The target was a DksA/TraR C4-type zinc finger domain-containing protein from the Patescibacteria group: MTIDYQHFKEKLEKEKKLLEEELEKVGRRNPDNPSDWEATPPADRDSSSQADENIAADNIEAYENNEAILNTLETRYNDLKSGLDKIKHGVYGLCQVCQEEIEAERLEANPSARTCKQHME

The starting binder was a nanobody, numbered here sequentially along its chain: QVQLQESGGGLVQPGGSLRLSCAASGFTIGDYSMSWVRQAPGEGREWVSYIDGLNGALYYARSVKGRFTIARDNVKNTLYLLMDSLKSDDTAVYYCARSDPDDDVDDFEGHWGQGTQVTVSS

Predicted structure:
């Protein structure tokens, strides 16, 4: 094994923590399924003006913006968790096509890489 | 409550075949990465096979590649290990394991079953 698991574990954990901070800006963990995130409604808006169609439309748009950002961040979050899981199981850094080690420079640039340069898409 | 229950082990002759099953409850196996791990008497744990929960990619230890097949049945919520061309070195207790997405990397023990014994002997 030439891949430094401890080095990449630390990189993945650091990026995961930063991403959790970003996720909390637009969502929260689902209380019924903590491994999933849901968009945060626009709390603290003036509730006396929610009957106003302009304010209601703005609230719906803010919700949709948070949901779109959440979906993008959640995809990256799942990739980071997958990398950490593979470290746990001893399969981190193996190309999913050929099972040879992914090049160290490729993993350094993207610790979540799933394929070697030969099988890159 | 998350539970994993392995079955299908037994005594077989070298060259024989077995099919191990891991019945999962309390979660959907298709949403998680899953693995088979084995432990021979007096030895540490050795991973055998892994299926990536995000894209279904399959991985095998070099010692079993070409002889073992990992598979899952999302309808039955069951993980399988199909073992062919068994050798005496395959004698071990086999466990299935799930990664908990909220656990730290070094908390491997949280979600695995009690194991099923495979003995390959003439």

The site comprised a helical stretch of the target from Asn78 to His89, the following loop through Glu100, and outlying residues including Lys9 and Arg114. All structures and binding effects described here were computed, and none was measured.

The first candidate swapped binder Ser33 to Val, Asp52 to Ile and Phe108 to Arg. On the target, Ser33 had grazed Asp85, Asp52 had formed salt bridges with Lys86 and Arg114, and Phe108 had rested against Lys88 and His89. Predicted affinity decreased sharply, and no reliable pose emerged to explain why.

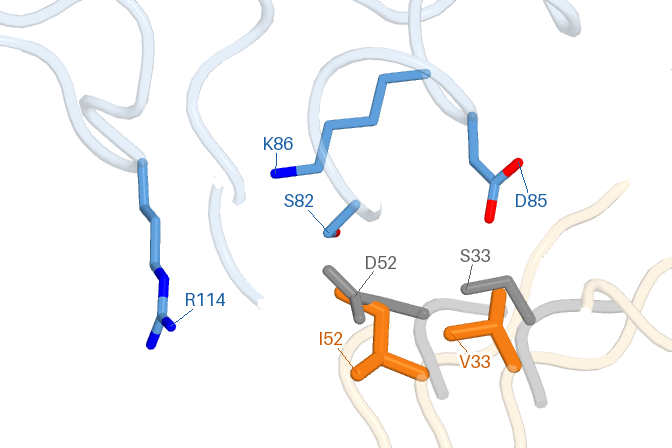
Binder Asp52 to Ile and Ser33 to Val near target Asp85, Lys86 and Arg114, with old side chains gray, new ones orange and target residues blue. Here and below, any dashes link polar atoms that lie close in one sampled model; the text goes by what most predictions agree on, which may be fewer bonds.

Next, binder Tyr59 went to Ser, Ser99 to Asp and Pro101 to Gln. Tyr59 had lain against target Lys86, Leu94, Gln96 and Gln99, Ser99 had hydrogen-bonded to target Asp85, and Pro101 had touched target Ser35 and Lys81. The predicted effect was strongly negative. The pose was uncertain, but lost aromatic packing and repulsion from Asp85 were plausible causes.

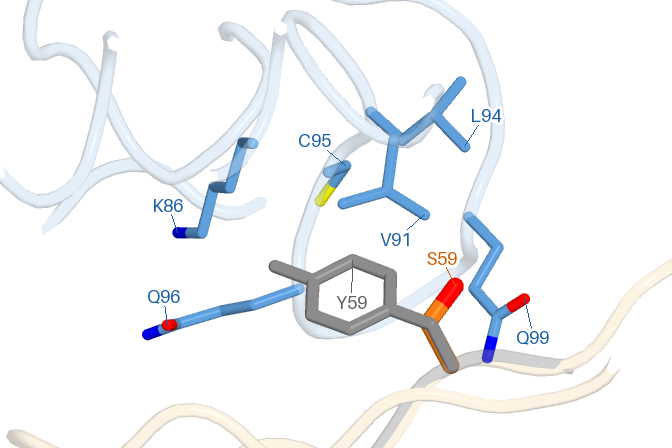
Binder Tyr59 to Ser, overlaid on the parent pose, near target Leu94, Gln96 and Gln99.

Another candidate swapped binder Tyr50 to Asn, Asn55 to Tyr and Phe108 to Asn. Tyr50 had hydrogen-bonded to target Asp85 and contacted Lys86, His89 and Val91, while Asn55 had bonded to target Gln96. The swaps were predicted to impair binding severely. The binder could not be placed confidently, perhaps because two aromatic rings were lost from around His89.

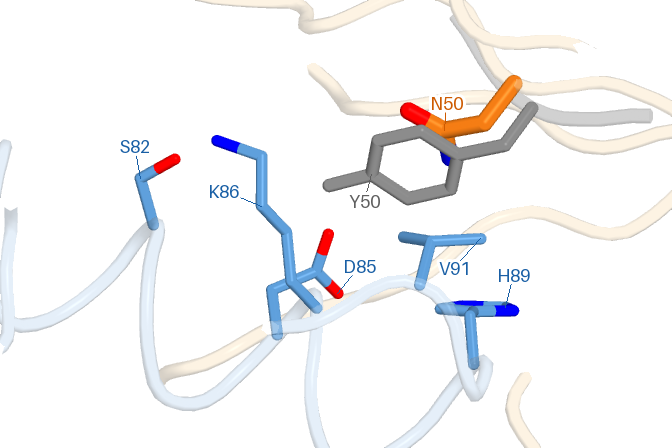
Binder Tyr50 to Asn near target Asp85, His89 and Val91.

Binder Ala57 to His, Asp104 to Tyr and Val105 to Phe followed. Ala57 had touched target Gln96, Asp104 had grazed target Lys88, and Val105 had nestled among target Lys9, Leu84, Ile87 and Lys88. Predicted affinity decreased. Crowding by larger side chains was possible, although the geometry remained unresolved.

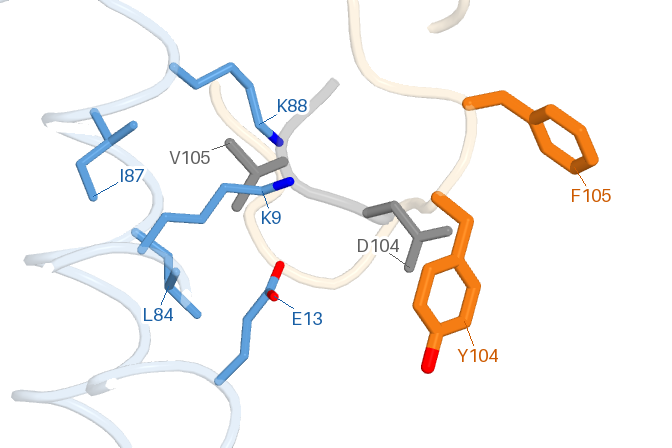
Binder Val105 to Phe and Asp104 to Tyr, overlaid on the parent pose, near target Leu84 and Lys88.

Binder Pro101, beside target Ser35 and Lys81, was swapped alone to Trp. Predicted affinity was essentially unchanged. The indole kept the Lys81 contact, and a new salt bridge from binder Asp103 to target Lys16 may have offset lost packing between binder Leu54 and target Asn78.

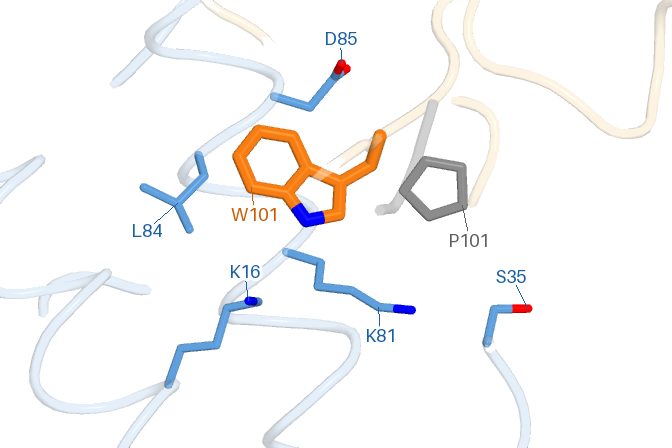
Binder Pro101 to Trp near target Ser35 and Lys81.

The next candidate swapped binder Leu58 to Ile, Val105 to Pro and Asp107 to Glu. The Leu58 backbone had bonded to target Gln99, Val105 had occupied the patch around target Leu84, and Asp107 had brushed target Lys88. The predicted effect was neutral. Ile58 scarcely reached Gln99 and the other two made no lasting contact, suggesting that the original interactions were dispensable here.

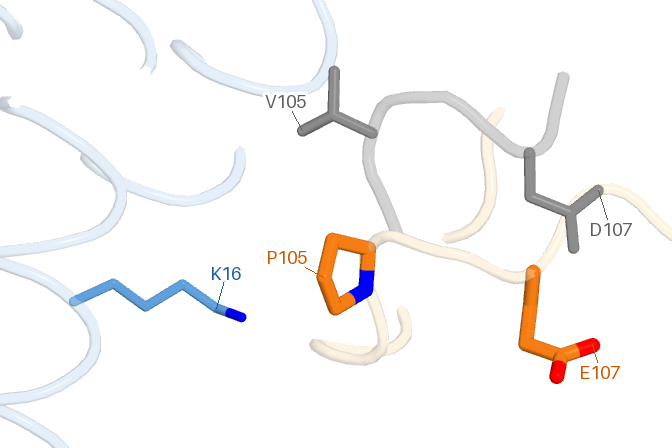
Binder Val105 to Pro and Asp107 to Glu near target Lys16, with the parent overlaid on the new pose.

Binder Tyr50 to Glu, Tyr59 to Met and Asp102 to Leu replaced both tyrosines beside target Lys86 and a salt-bridge partner of target Arg29. This was predicted to destabilize the complex greatly. No dependable pose resulted, possibly because aromatic packing was lost and Glu50 would face acidic target Asp85.

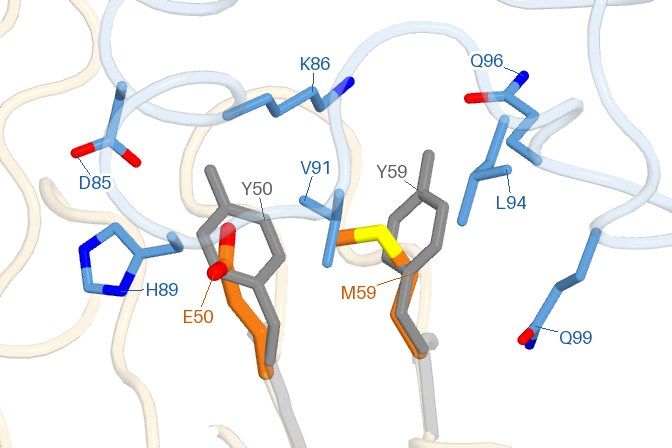
Binder Tyr59 to Met and Tyr50 to Glu, overlaid on the parent pose, near target Asp85, Lys86 and Leu94.

Binder Asp52 then went to Asn, Asp103 to Glu and Gly110 to Leu. Asp52 had paired with target Lys86 and Arg114, Asp103 had grazed target Lys88, and Gly110 had lacked a steady partner. Predicted affinity increased, and this became the parent sequence. Asn52 hydrogen-bonded to target Ser82, Leu110 met target His89, and Glu103 made no stable contact. Binder Asp102 also gained a salt bridge to target Lys81. Covering His89 may have helped, although the swaps were not separated here.

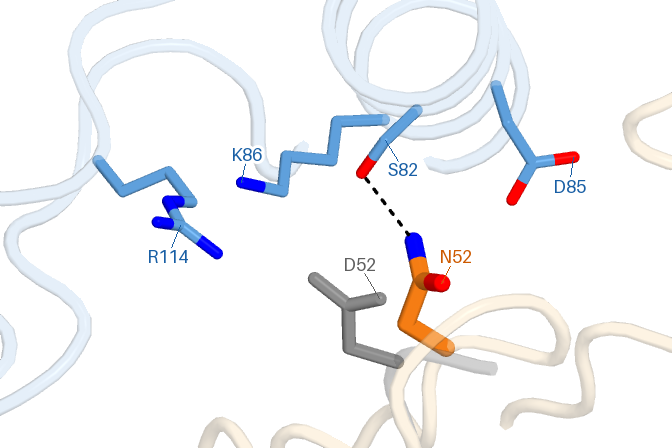
Binder Asp52 to Asn near target Ser82, Lys86 and Arg114.

On this parent, binder Gly53 went to Ala, Val105 to Ile and Asp106 to Glu. Gly53 had lacked steady contacts, Val105 had touched target Leu84, and Asp106 had paired with target Lys9 while lying near Glu13. The swaps were predicted to improve binding greatly and were carried forward. Ile105 reached target Glu13, whereas Ala53 and Glu106 had no persistent partners. Target Gln99 gained a hydrogen bond from binder Lys65 and lost one from binder Tyr60. Relief of repulsion near Glu13 may have contributed, but the contacts did not clearly explain so large a gain.

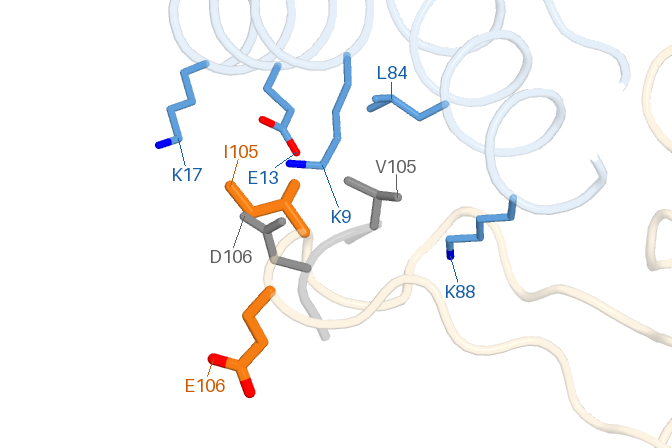
Binder Val105 to Ile and Asp106 to Glu near target Lys9, Glu13 and Leu84.

Binder Ser33 to His, Ser99 to Glu and Phe108 to Glu came next. Both serines had hydrogen-bonded to target Asp85, Ser99 also to target His89, and Phe108 had leaned on target Lys88. Predicted affinity decreased steeply. The pose was unreliable, but bulk and negative charge beside Asp85 probably fitted poorly.

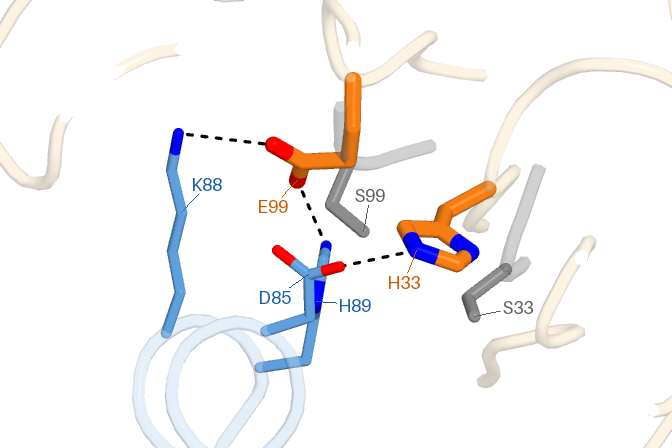
Binder Ser99 to Glu and Ser33 to His near target Asp85 and His89.

Binder Pro101, now against target Lys81 and Asp85, was swapped to Tyr. The predicted effect was negative. Tyr101 kept only Asp85, and binder Ile105 lost target Glu13. Since Trp had been tolerated earlier while retaining Lys81, these losses may have mattered more than ring size.

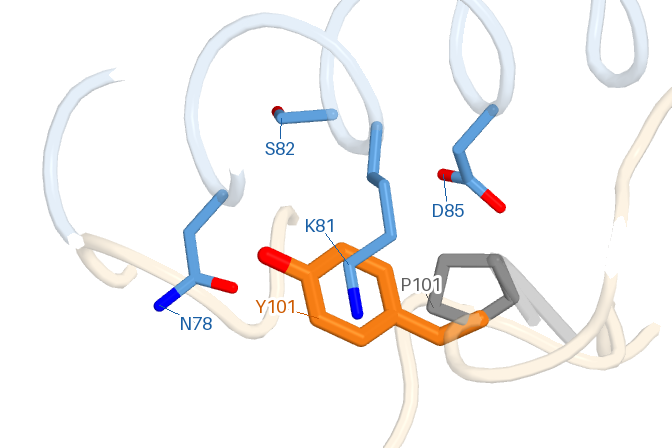
Binder Pro101 to Tyr near target Lys81 and Asp85.

Binder Leu54, which touched target Asn78, was swapped to Trp. This was predicted to stabilize the complex, and the candidate became the parent sequence. Trp54 spanned target Asn78, Lys81, Ser82 and Asp85, and binder Ser99 and Glu103 gained backbone hydrogen bonds to target His89 and Lys88, respectively. The broad indole probably covered the helix better, outweighing the lost salt bridge from binder Asp102 to Lys81.

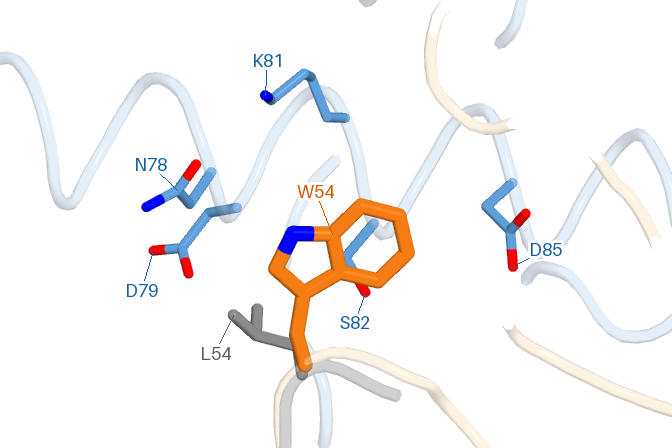
Binder Leu54 to Trp near target Asn78, Lys81, Ser82 and Asp85.

Binder Ser35, which touched and hydrogen-bonded to target His89, was swapped to Gly. Predicted affinity decreased markedly. Glycine hardly reached His89, and binder Ser99 lost its packing and backbone bond there too, suggesting that the Ser35 hydroxyl organized several contacts around the histidine.

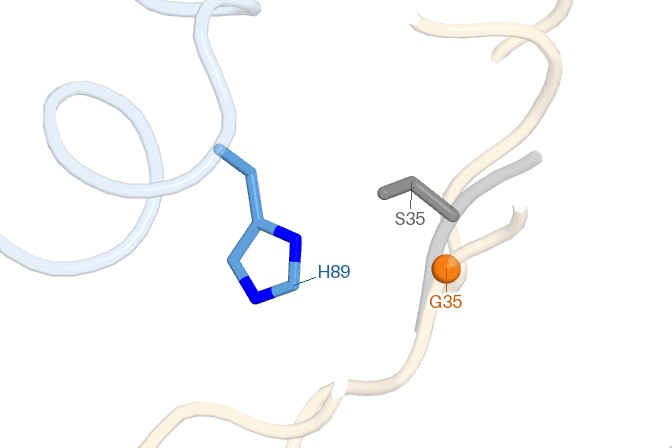
Binder Ser35 to Gly near target His89.

Another candidate swapped binder Asn52 to Gln, Trp54 to Asn and Ser99 to Tyr. Asn52 had bonded to target Ser82, Trp54 had covered the adjoining helix, and Ser99 had engaged target Asp85, Lys88 and His89. The predicted effect was strongly negative. No trustworthy pose was found, perhaps because the indole was gone and tyrosine overfilled the serine's space.

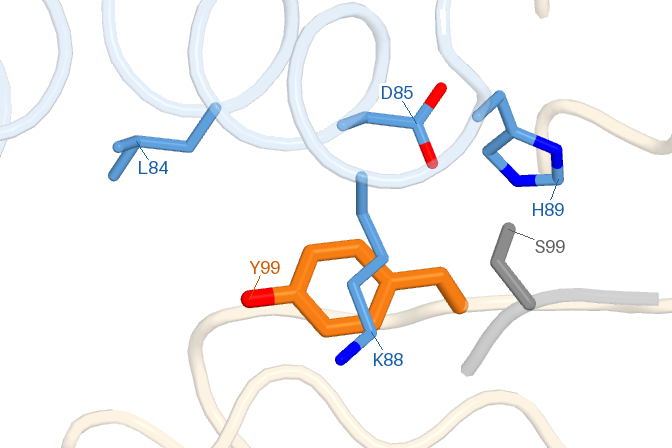
Binder Ser99 to Tyr near target Asp85, Lys88 and His89.

Binder Leu110, resting on target Lys88 and His89, was returned to Gly. This was predicted to impair binding severely. Glycine held neither contact, and binder Ser99 lost its backbone bond to His89. This isolated reversal supported a role for leucine packing in the earlier gain.

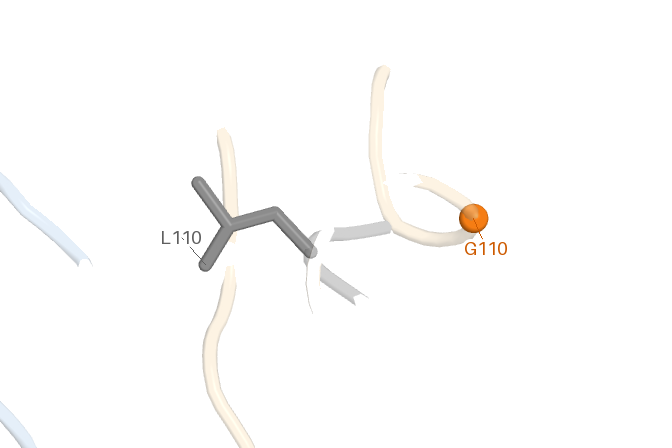
Binder Leu110 to Gly, with the parent overlaid on the new pose and no target residue close enough to draw.

Binder Tyr50 to Glu, Asn52 to Arg and Ala97 to Ile replaced, respectively, hydrogen-bond partners of target Asp85 and Ser82 and a marginal neighbour of target His89. Predicted affinity decreased greatly. The arrangement was uncertain, although Glu50 may again have sacrificed packing and repelled Asp85.

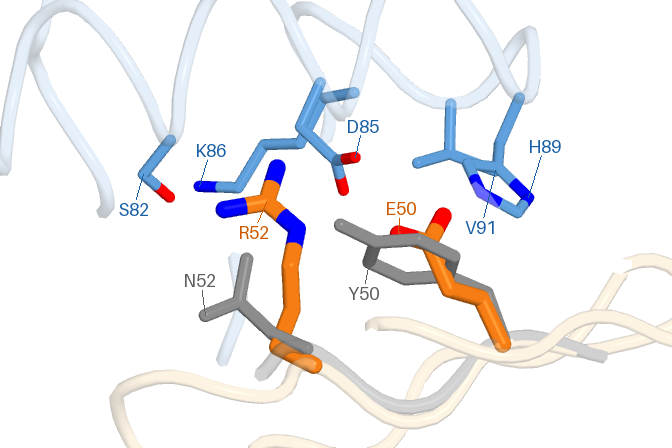
Binder Tyr50 to Glu and Asn52 to Arg, overlaid on the parent pose, near target Ser82, Asp85 and Lys86.

Binder Ser35 to Asn, Ala57 to Ser and Phe108 to Ala altered residues touching target His89, Gln96 and Lys88, respectively. The swaps were predicted to destabilize the complex substantially. No pose was convincing, but the result was consistent with the earlier sensitivity of binder Ser35.

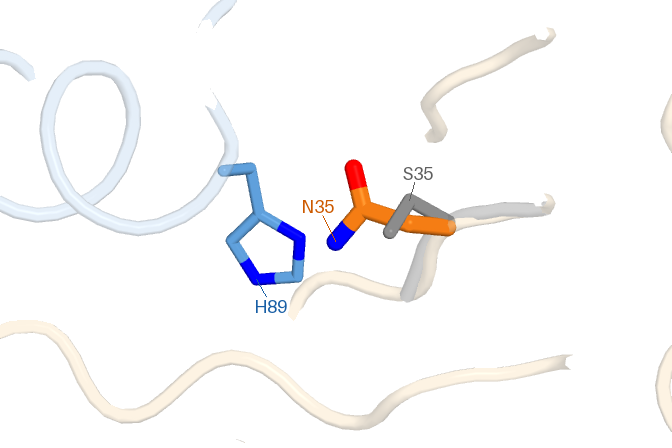
Binder Ser35 to Asn, overlaid on the parent pose, near target His89.

Binder Asn52 to Gly was combined with Asp104 to Tyr and Phe108 to Tyr. Asn52 had bonded to target Ser82, Asp104 had sat near like-charged target Glu13, and Phe108 had touched target Lys88. Predicted affinity decreased sharply. Tyr104 reached target Arg29 and Pro34, and Tyr108 added a backbone bond to Lys88, but Gly52 had no steady partner and binder Ser99 lost contacts with target His89. The central losses probably outweighed the peripheral gains.

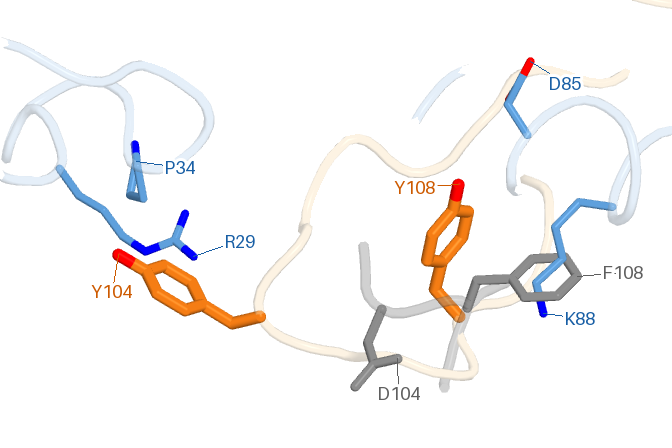
Binder Asp104 to Tyr and Phe108 to Tyr near target Arg29, Pro34 and Lys88, with the parent overlaid on the new pose.

The best design, with far higher predicted affinity than the start, carried Asn52, Ala53, Trp54, Glu103, Ile105, Glu106 and Leu110: QVQLQESGGGLVQPGGSLRLSCAASGFTIGDYSMSWVRQAPGEGREWVSYINAWNGALYYARSVKGRFTIARDNVKNTLYLLMDSLKSDDTAVYYCARSDPDEDIEDFELHWGQGTQVTVSS

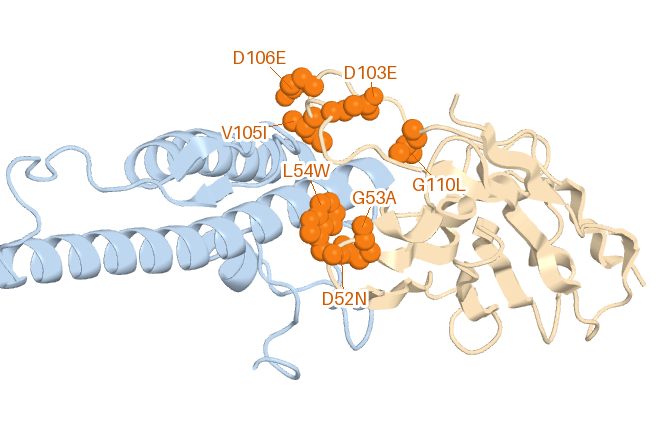
The final complex, with the target pale blue, the binder pale orange and side chains that differ from the start as orange spheres.

Overall, the predictions favored a binder that surrounded target Asp85 and His89 with small hydroxyl side chains at binder positions 33, 35 and 99, supported by Tyr50. Around these they favored broad packing, with binder Trp54 along the helix, Leu110 over target Lys88 and His89, and Tyr59 against the following loop. Single swaps supported binder Ser35, Trp54 and Leu110 most directly, whereas the other preferences, including a neutral amide at 52 and Ile at 105, rested on combined swaps. The predictions argued against glycine at binder position 35 or 110 and tyrosine at 101 and, less certainly, against removing the interface aromatics, enlarging the serines or placing acidic side chains beside target Asp85.